# Shaping a minibinder for 5-hydroxyisourate hydrolase

An arginine, long and positively charged, stands out on a loop near the N-terminus of the target, just ahead of a small strand of leucine and alanines. The target is 5-hydroxyisourate hydrolase from Actinomycetes, and the sequence shown may be one domain of it.

Target sequence: MTDSLVDSPRLAAIAGPTTSLTTHILDLALGRPAVGVEIRLERHDPPDWSLVCTGVTGSDGRITTWSAPVGPGTYRLVADSGAYFEATSRPTFYPEITIQIRLESLPHYHVPILLSPYSYSTYLGS

Starting 67-residue minibinder: DEELMKELLEEAAEDLRARYGDPDLPDEDVRITSYNLRQVAPGVYLFDVWFRTAKGTPGYQLYRYEQ

In silico complex, binder last:
């Protein structure tokens, strides 16, 4: 069945702005990169969240490339801090950490995470 | 406008099936998972569309729509 009363609108596919998203986790208790932290990147698709991809911090504590495109939207980084601290036999208050962010007009966003067993902070980096 | 949005989504779905359809999975469809329509000038809009391919690969396509 068609809505024959109105001509269909015409979408023109265009190259979207390339938005890169990077993160870096520093283990403040040890003063070094937090290596091997699994992070889920999820997008807000109201009323739910959709998994975009999963990454793991490298030897420098960073995720610099995600396996899926990242466009504008509301996202969250869900880091498995619990498994990270368990691997070094350290207790933590955080079984996981969820950081909600808004990606808009910038060409790239960097989200550092300063992580300790009972405290963390994050900020918009460069 | 709900009717306009339905038309834009149908047009986007047709485009995405043509470009990202999997000939090895002809019964599986590209699925739009999220979208946003935003005005950038009088009568000119950008339409953000997030989708998954038949194999479940996430994707993103930007469209321009002019009234």
């Amino acid at each position: 069945m068609t809505d024959s009363l109105v001509d269909s609108p015409r979408l023109a596919a265009i190259a979207g702005p390339t938005t890169s998203l990077t993160t870096h986790i520093l283990d403040l208790a040890l003063g070094r990169p937090a290596v091997g932290v699994e992070i889920r990147l999820e997008r807000h698709d109201p009323p739910d969240w959709s998994l975009v991809c999963t990454g793991v911090t490298g030897s420098d504590g960073r995720i610099t490339t995600w396996s899926a495109p990242v466009g504008p939207g509301t996202y969250r980084l869900v880091a498995d801090s619990g498994a990270y601290f368990e691997a070094t036999s350290r207790p933590t208050f955080y079984p996981e950490i969820t950081i909600q962010i808004r990606l808009e007009s910038l060409p790239h966003y960097h989200v550092p995470i300063l992580l300790s067993p009972y405290s963390y902070s994050t900020y918009l980096g460069s | 406008d709900e009717e306009l949005m339905k038309e834009l989504l149908e047009e986007a779905a047709e485009d995405l099936r043509a470009r990202y359809g999997d000939p090895d999975l002809p019964d599986e469809d590209v699925r739009i998972t999220s979208y946003n329509l935003r005005q950038v000038a009088p009568g000119v809009y950008l339409f953000d569309v997030w989708f998954r391919t038949a194999k479940g690969t996430p994707g993103y396509q930007l469209y321009r729509y002019e009234q």

Every structure and binding change described here is computed, not measured. Each variant is built on the current lead, meaning the best design so far, and compared with it. The starting design is the first lead, and it has no reliable predicted pose on the target. Changes always refer to binder residues.

## The binder's strands and helix 1

Problem: Is binding to the target predicted to get worse or better with R52A+Y63H, in strands 2 and 3?

Solution: Worse, most likely. R52A cuts a long, charged side chain down to a methyl group, and Y63H substitutes a smaller, more polar ring. Neither design docks convincingly, so contacts cannot explain the decline, and the two changes cannot be judged separately. Both are dropped.

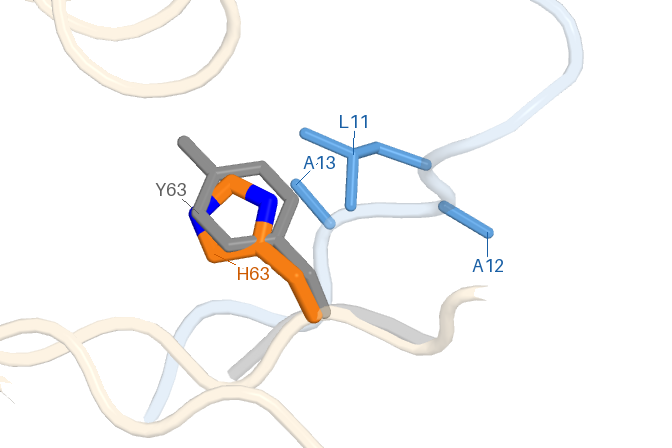
Y63H near the target's L11, A12 and A13, with the old binder laid onto the new pose, the old side chain gray, the new one orange and target residues blue. The close-ups each come from a single predicted structure, whose polar contacts are dashed; only those that persist from model to model count as bonds in the text.

Problem: Relative to the current lead, would L62I in strand 3 be expected to raise or lower binding?

Solution: Neither; it would likely leave binding about the same. Isoleucine matches leucine in size and greasiness but branches closer to the backbone, which generally suits a strand. The pose stays uncertain with either residue, and L62 remains.

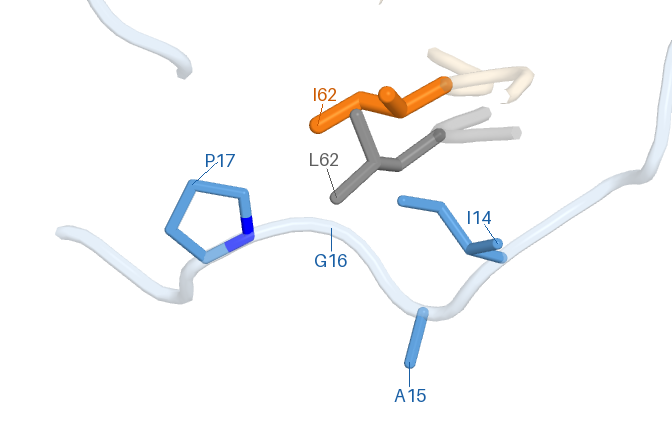
L62I beside the target's I14, A15, G16 and P17.

Problem: Which better describes the D15K variant, in helix 1: a stronger predicted binder than the current lead, or a weaker one?

Solution: Neither; it is predicted to bind about equally. The charge flips from negative to positive, yet no dependable pose emerges, so there are no contacts to compare. The change is not kept.

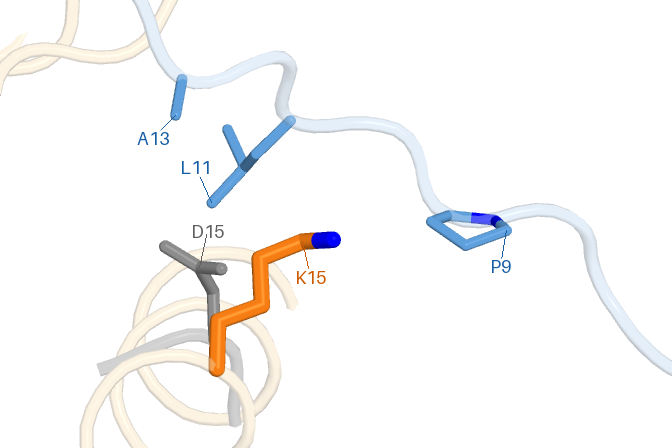
D15K with the target's P9, L11 and A13.

Problem: Does predicted binding get worse or better with R19N, further along helix 1?

Solution: Most likely neither. A short, neutral amide replaces the long, positive arginine, and the binder's placement is as unclear as before. R19 stays.

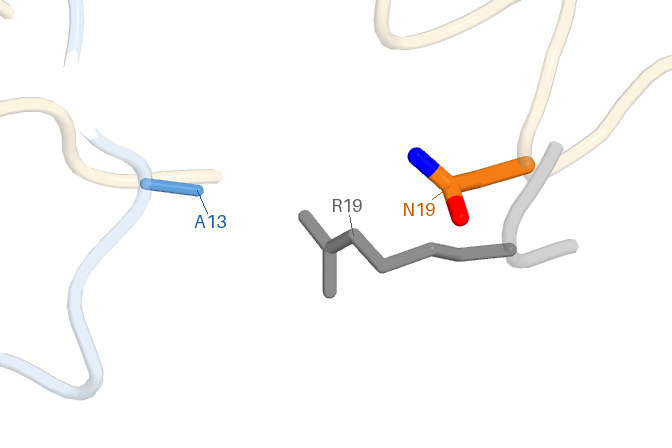
R19N near the target's A13.

Problem: Would E11Y+W50Y, in helix 1 and strand 2, be expected to raise or lower binding?

Solution: Neither; binding would likely change little. One tyrosine replaces an acid and the other a larger aromatic side chain. The pair yields no trustworthy pose, so it says little about either position, and it is set aside.

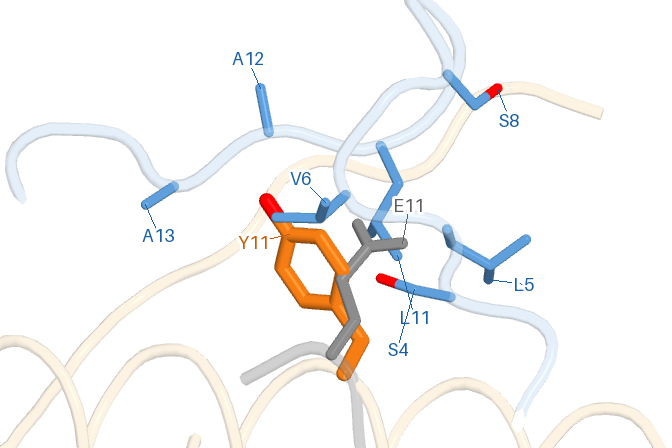
E11Y with the target's S4, L5, V6, S8, L11, A12 and A13.

Problem: Is the T33S variant, in strand 1, predicted to be a stronger binder than the current lead, or a weaker one?

Solution: Neither; it is modelled as roughly equivalent. Serine keeps threonine's hydroxyl and gives up its methyl group. Docking remains unresolved, and the starting design is still the lead.

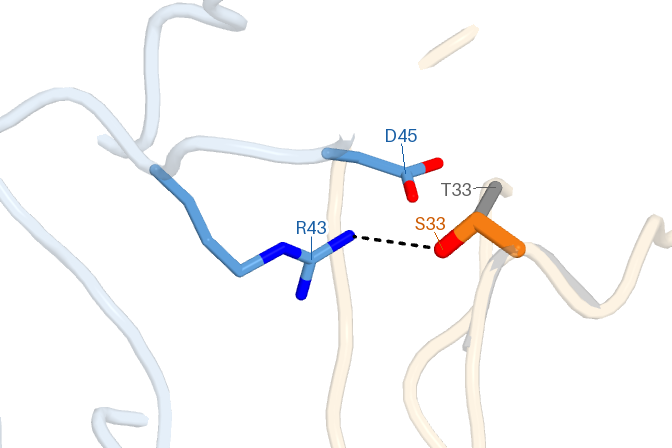
T33S near the target's R43 and D45, with the old binder laid onto the new pose.

## Strand 2 and helix 1

Problem: Is binding predicted to get worse or better with R52F, in strand 2?

Solution: Better, most likely. Where the R52 design had no settled position, this variant docks, with F52 resting against the target's S50. The target's R43 lies nearby, so a neutral ring plausibly suits this patch better than another positive charge. Alanine also removed the charge, but it offered little packing surface and came with a second change. R52F is carried forward.

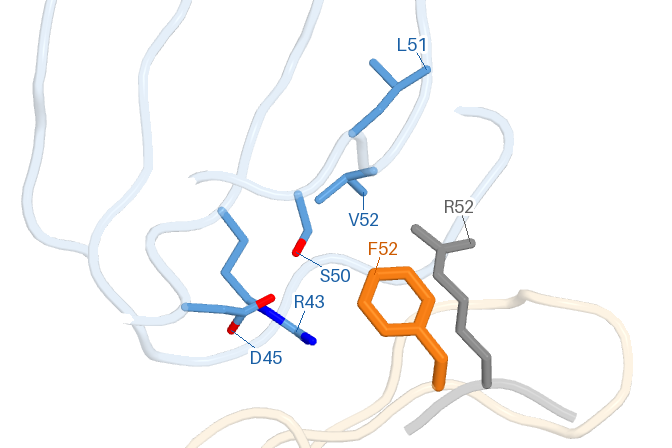
R52F among the target's R43, D45, S50, L51 and V52.

Problem: Relative to the current lead, would R19F in helix 1 be expected to raise or lower binding?

Solution: Lower it sharply, most likely. R19 only grazes the target's A13, yet with phenylalanine there the complex loses its reliable pose. So light a contact does not explain so large a fall. The neutral result for R19N is little help, since that design had no clear pose to lose. R19 is retained.

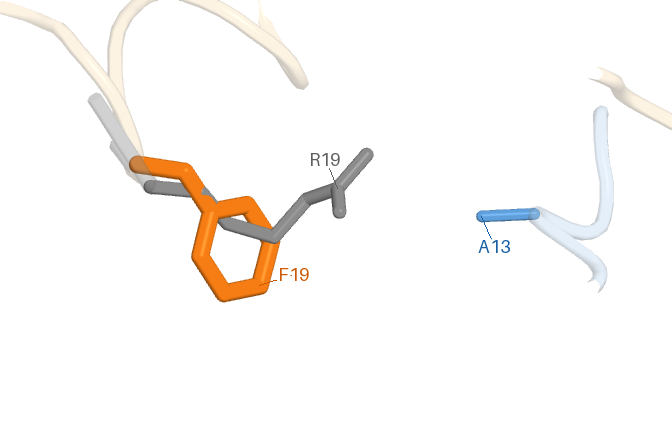
R19F near the target's A13.

## Along strand 3

Problem: Which better describes P58I+Y65R, at opposite ends of strand 3: a stronger predicted binder than the current lead, or a weaker one?

Solution: A much weaker one, by prediction. In the lead, P58 lies against the target's V52 and A68, and Y65 against its L11. The variant has no dependable pose. Isoleucine removes proline's backbone constraint, while arginine puts a charge where a ring met a leucine, close to the target's positive R10. Either could be responsible, and both are discarded.

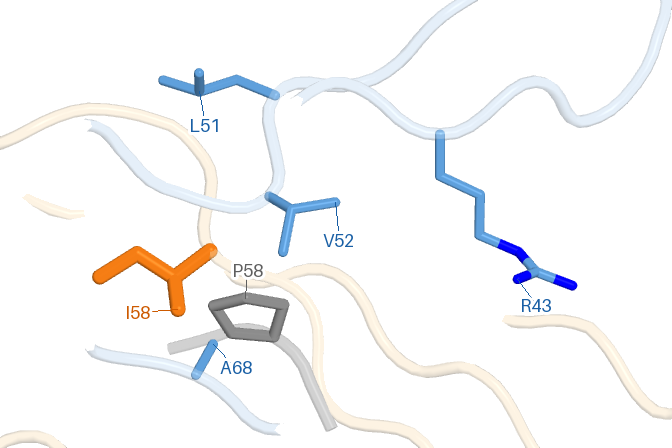
P58I with the target's R43, L51, V52 and A68.

Problem: Does predicted binding get worse or better with R64N, also in strand 3?

Solution: Better, most likely. Both residues make a backbone-to-backbone hydrogen bond with the target's A12 and touch its I14, so the contacts do not account for the gain. A short, neutral side chain may simply sit more easily beside these nonpolar residues than a long, charged one. R64N joins the lead.

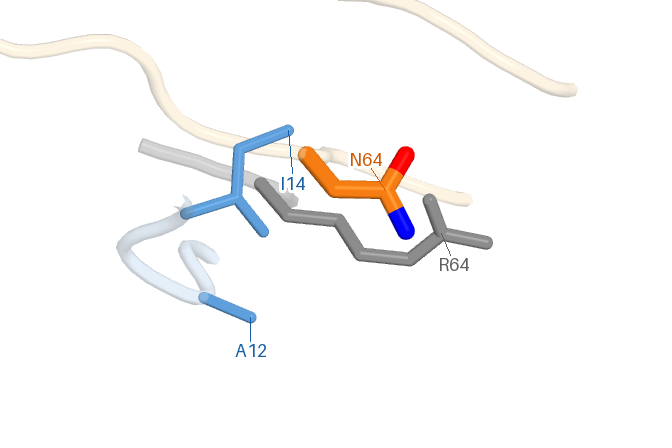
R64N beside the target's A12 and I14.

Problem: Would Y60W+Y65F, both in strand 3, be expected to raise or lower binding?

Solution: Lower it greatly, most likely. Y60 leans on the target's P72, and Y65 on its R10 and L11; after the changes, the binder no longer docks convincingly. Tryptophan may be too bulky beside the proline, or the hydroxyl of Y65 may matter. Both variants that replace Y65 fare badly, but each carries another change, so the suspicion is unconfirmed. The tyrosines stay.

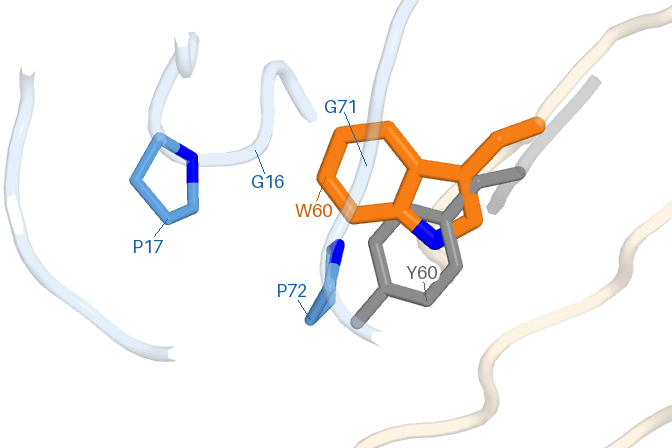
Y60W with the target's G16, P17, G71 and P72.

Problem: Is E7S+L62F, in helix 1 and strand 3, predicted to be a stronger binder than the current lead, or a weaker one?

Solution: A far weaker one, as modelled. In the lead, E7 forms a salt bridge with the target's R10. L62 pairs its backbone with the target's I14 and nestles against I14 and G16. The variant has no reliable pose. Serine cannot supply the negative charge, and phenylalanine might crowd the paired backbones, though their effects cannot be separated. Neither change is kept.

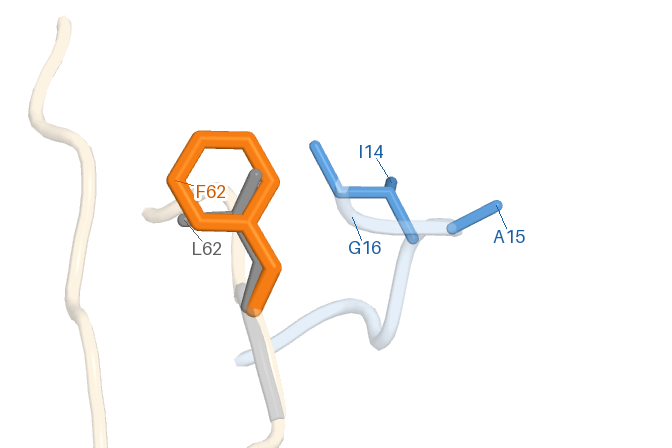
L62F near the target's I14, A15 and G16, with the variant laid onto the earlier design's pose.

## Where strands meet loops

Problem: Is binding predicted to get worse or better with D29P+S34N, in a loop and in strand 1?

Solution: Better, most likely. S34 just brushes the target's D45 and P46, whereas the larger N34 settles against P46. Position 29 makes no lasting target contact with either residue, although proline could stiffen the loop leading into strand 1. Closer packing, a steadier loop or both may contribute. The pair is carried forward.

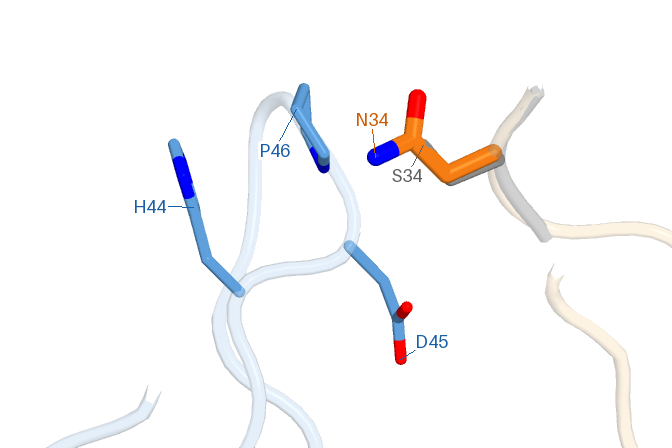
S34N beside the target's H44, D45 and P46.

Problem: Relative to the current lead, would Y63F+E66D, in strand 3 and the loop after it, be expected to raise or lower binding?

Solution: Raise it, most likely. F63 covers the target's L11, A12 and A13 just as Y63 did. E66 had no persistent contact, but D66 makes a backbone-to-backbone hydrogen bond with the target's R10, extending the pairing along strand 3. Elsewhere, P58 gains contact with the target's P69, and Q61 with its A13.

A ring without a hydroxyl may suit this nonpolar patch, which would be consistent with the earlier decline of the variant carrying the more polar H63. Neither change is tested alone, however. Both enter the lead.

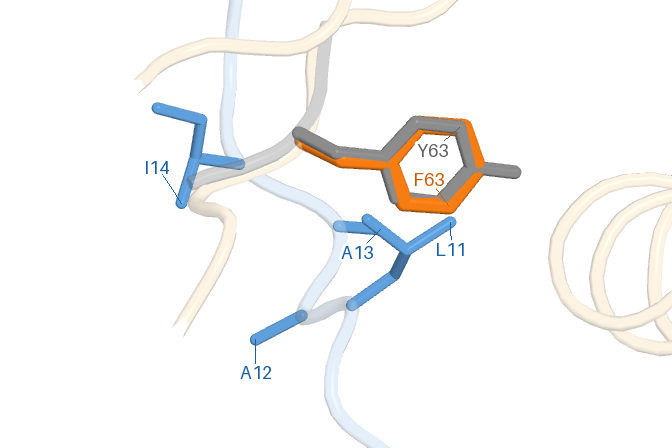
Y63F with the target's L11, A12, A13 and I14.

## The N-terminal part of helix 1

Problem: Which better describes the E3Q variant: a stronger predicted binder than the current lead, or a weaker one?

Solution: Neither; it is expected to bind about equally. Glutamine removes the charge while keeping a similar shape. Neither residue holds a contact with the target, which probably explains the indifference. E3 stays.

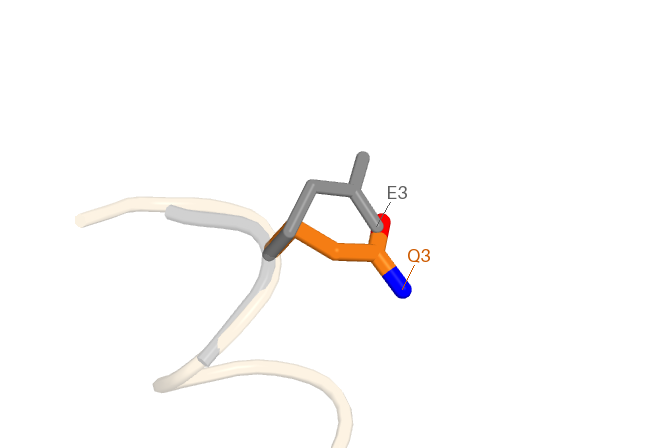
E3Q, with no target residue close enough to be drawn.

Problem: Does predicted binding get worse or better with K6R, one turn further along the helix?

Solution: Most likely neither. Both side chains are long and positive, and neither engages the target consistently. The lead keeps K6.

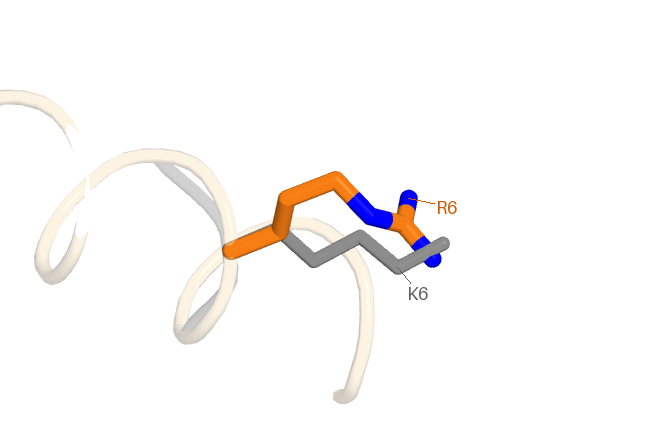
K6R, with no target residue near enough to be shown.

## What the target asks of a binder

The best design overall carries D29P+S34N+R52F+Y63F+R64N+E66D. It is predicted to bind far better than the starting design, and its modelled interface is confident.

Final sequence: DEELMKELLEEAAEDLRARYGDPDLPDEPVRITNYNLRQVAPGVYLFDVWFFTAKGTPGYQLFNYDQ

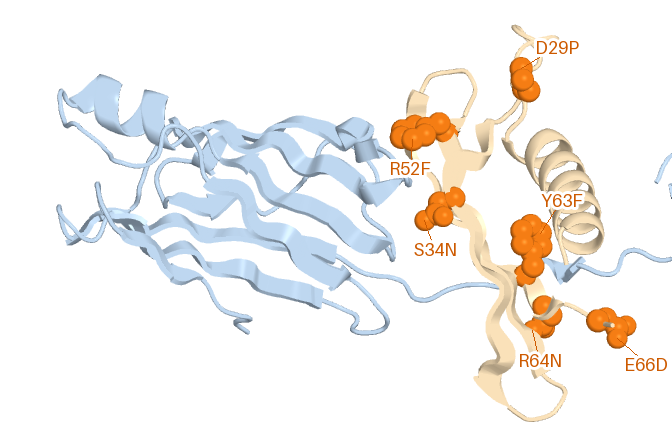
The whole final complex, with the target pale blue, the binder pale orange and the side chains that differ from the start as orange spheres.

The predictions favor a binder that lays a strand alongside the target's R10 to I14. Binder residues L62, N64 and D66 make backbone hydrogen bonds with the target's I14, A12 and R10, respectively. Leucine fits at 62, and a short, neutral amide does better than arginine at 64. The target's L11 is surrounded by the binder's L8, E11, F47, F63 and Y65, mostly nonpolar or aromatic side chains, while the acidic E7 meets the target's R10.

A second patch centres on the target's R43, which takes hydrogen bonds from the binder's T33 and the backbones of F51 and G59, and is flanked by the rings of W50 and F52. The predictions prefer a neutral aromatic ring to arginine at 52, the single change that first gives a reliable pose. Around this patch, the binder's N34, P58 and Y60 rest on the target's prolines P46, P69 and P72, respectively.

The predictions argue against phenylalanine at binder position 19 and against the pairs P58I+Y65R, Y60W+Y65F and E7S+L62F, each of which loses the pose. R52A+Y63H is also disfavored, less severely. Within those pairs the harmful change is unidentified, so keeping E7, P58, Y60, L62 and Y65 is the cautious choice. Conservative changes at positions 3 and 6, away from the target, make little predicted difference.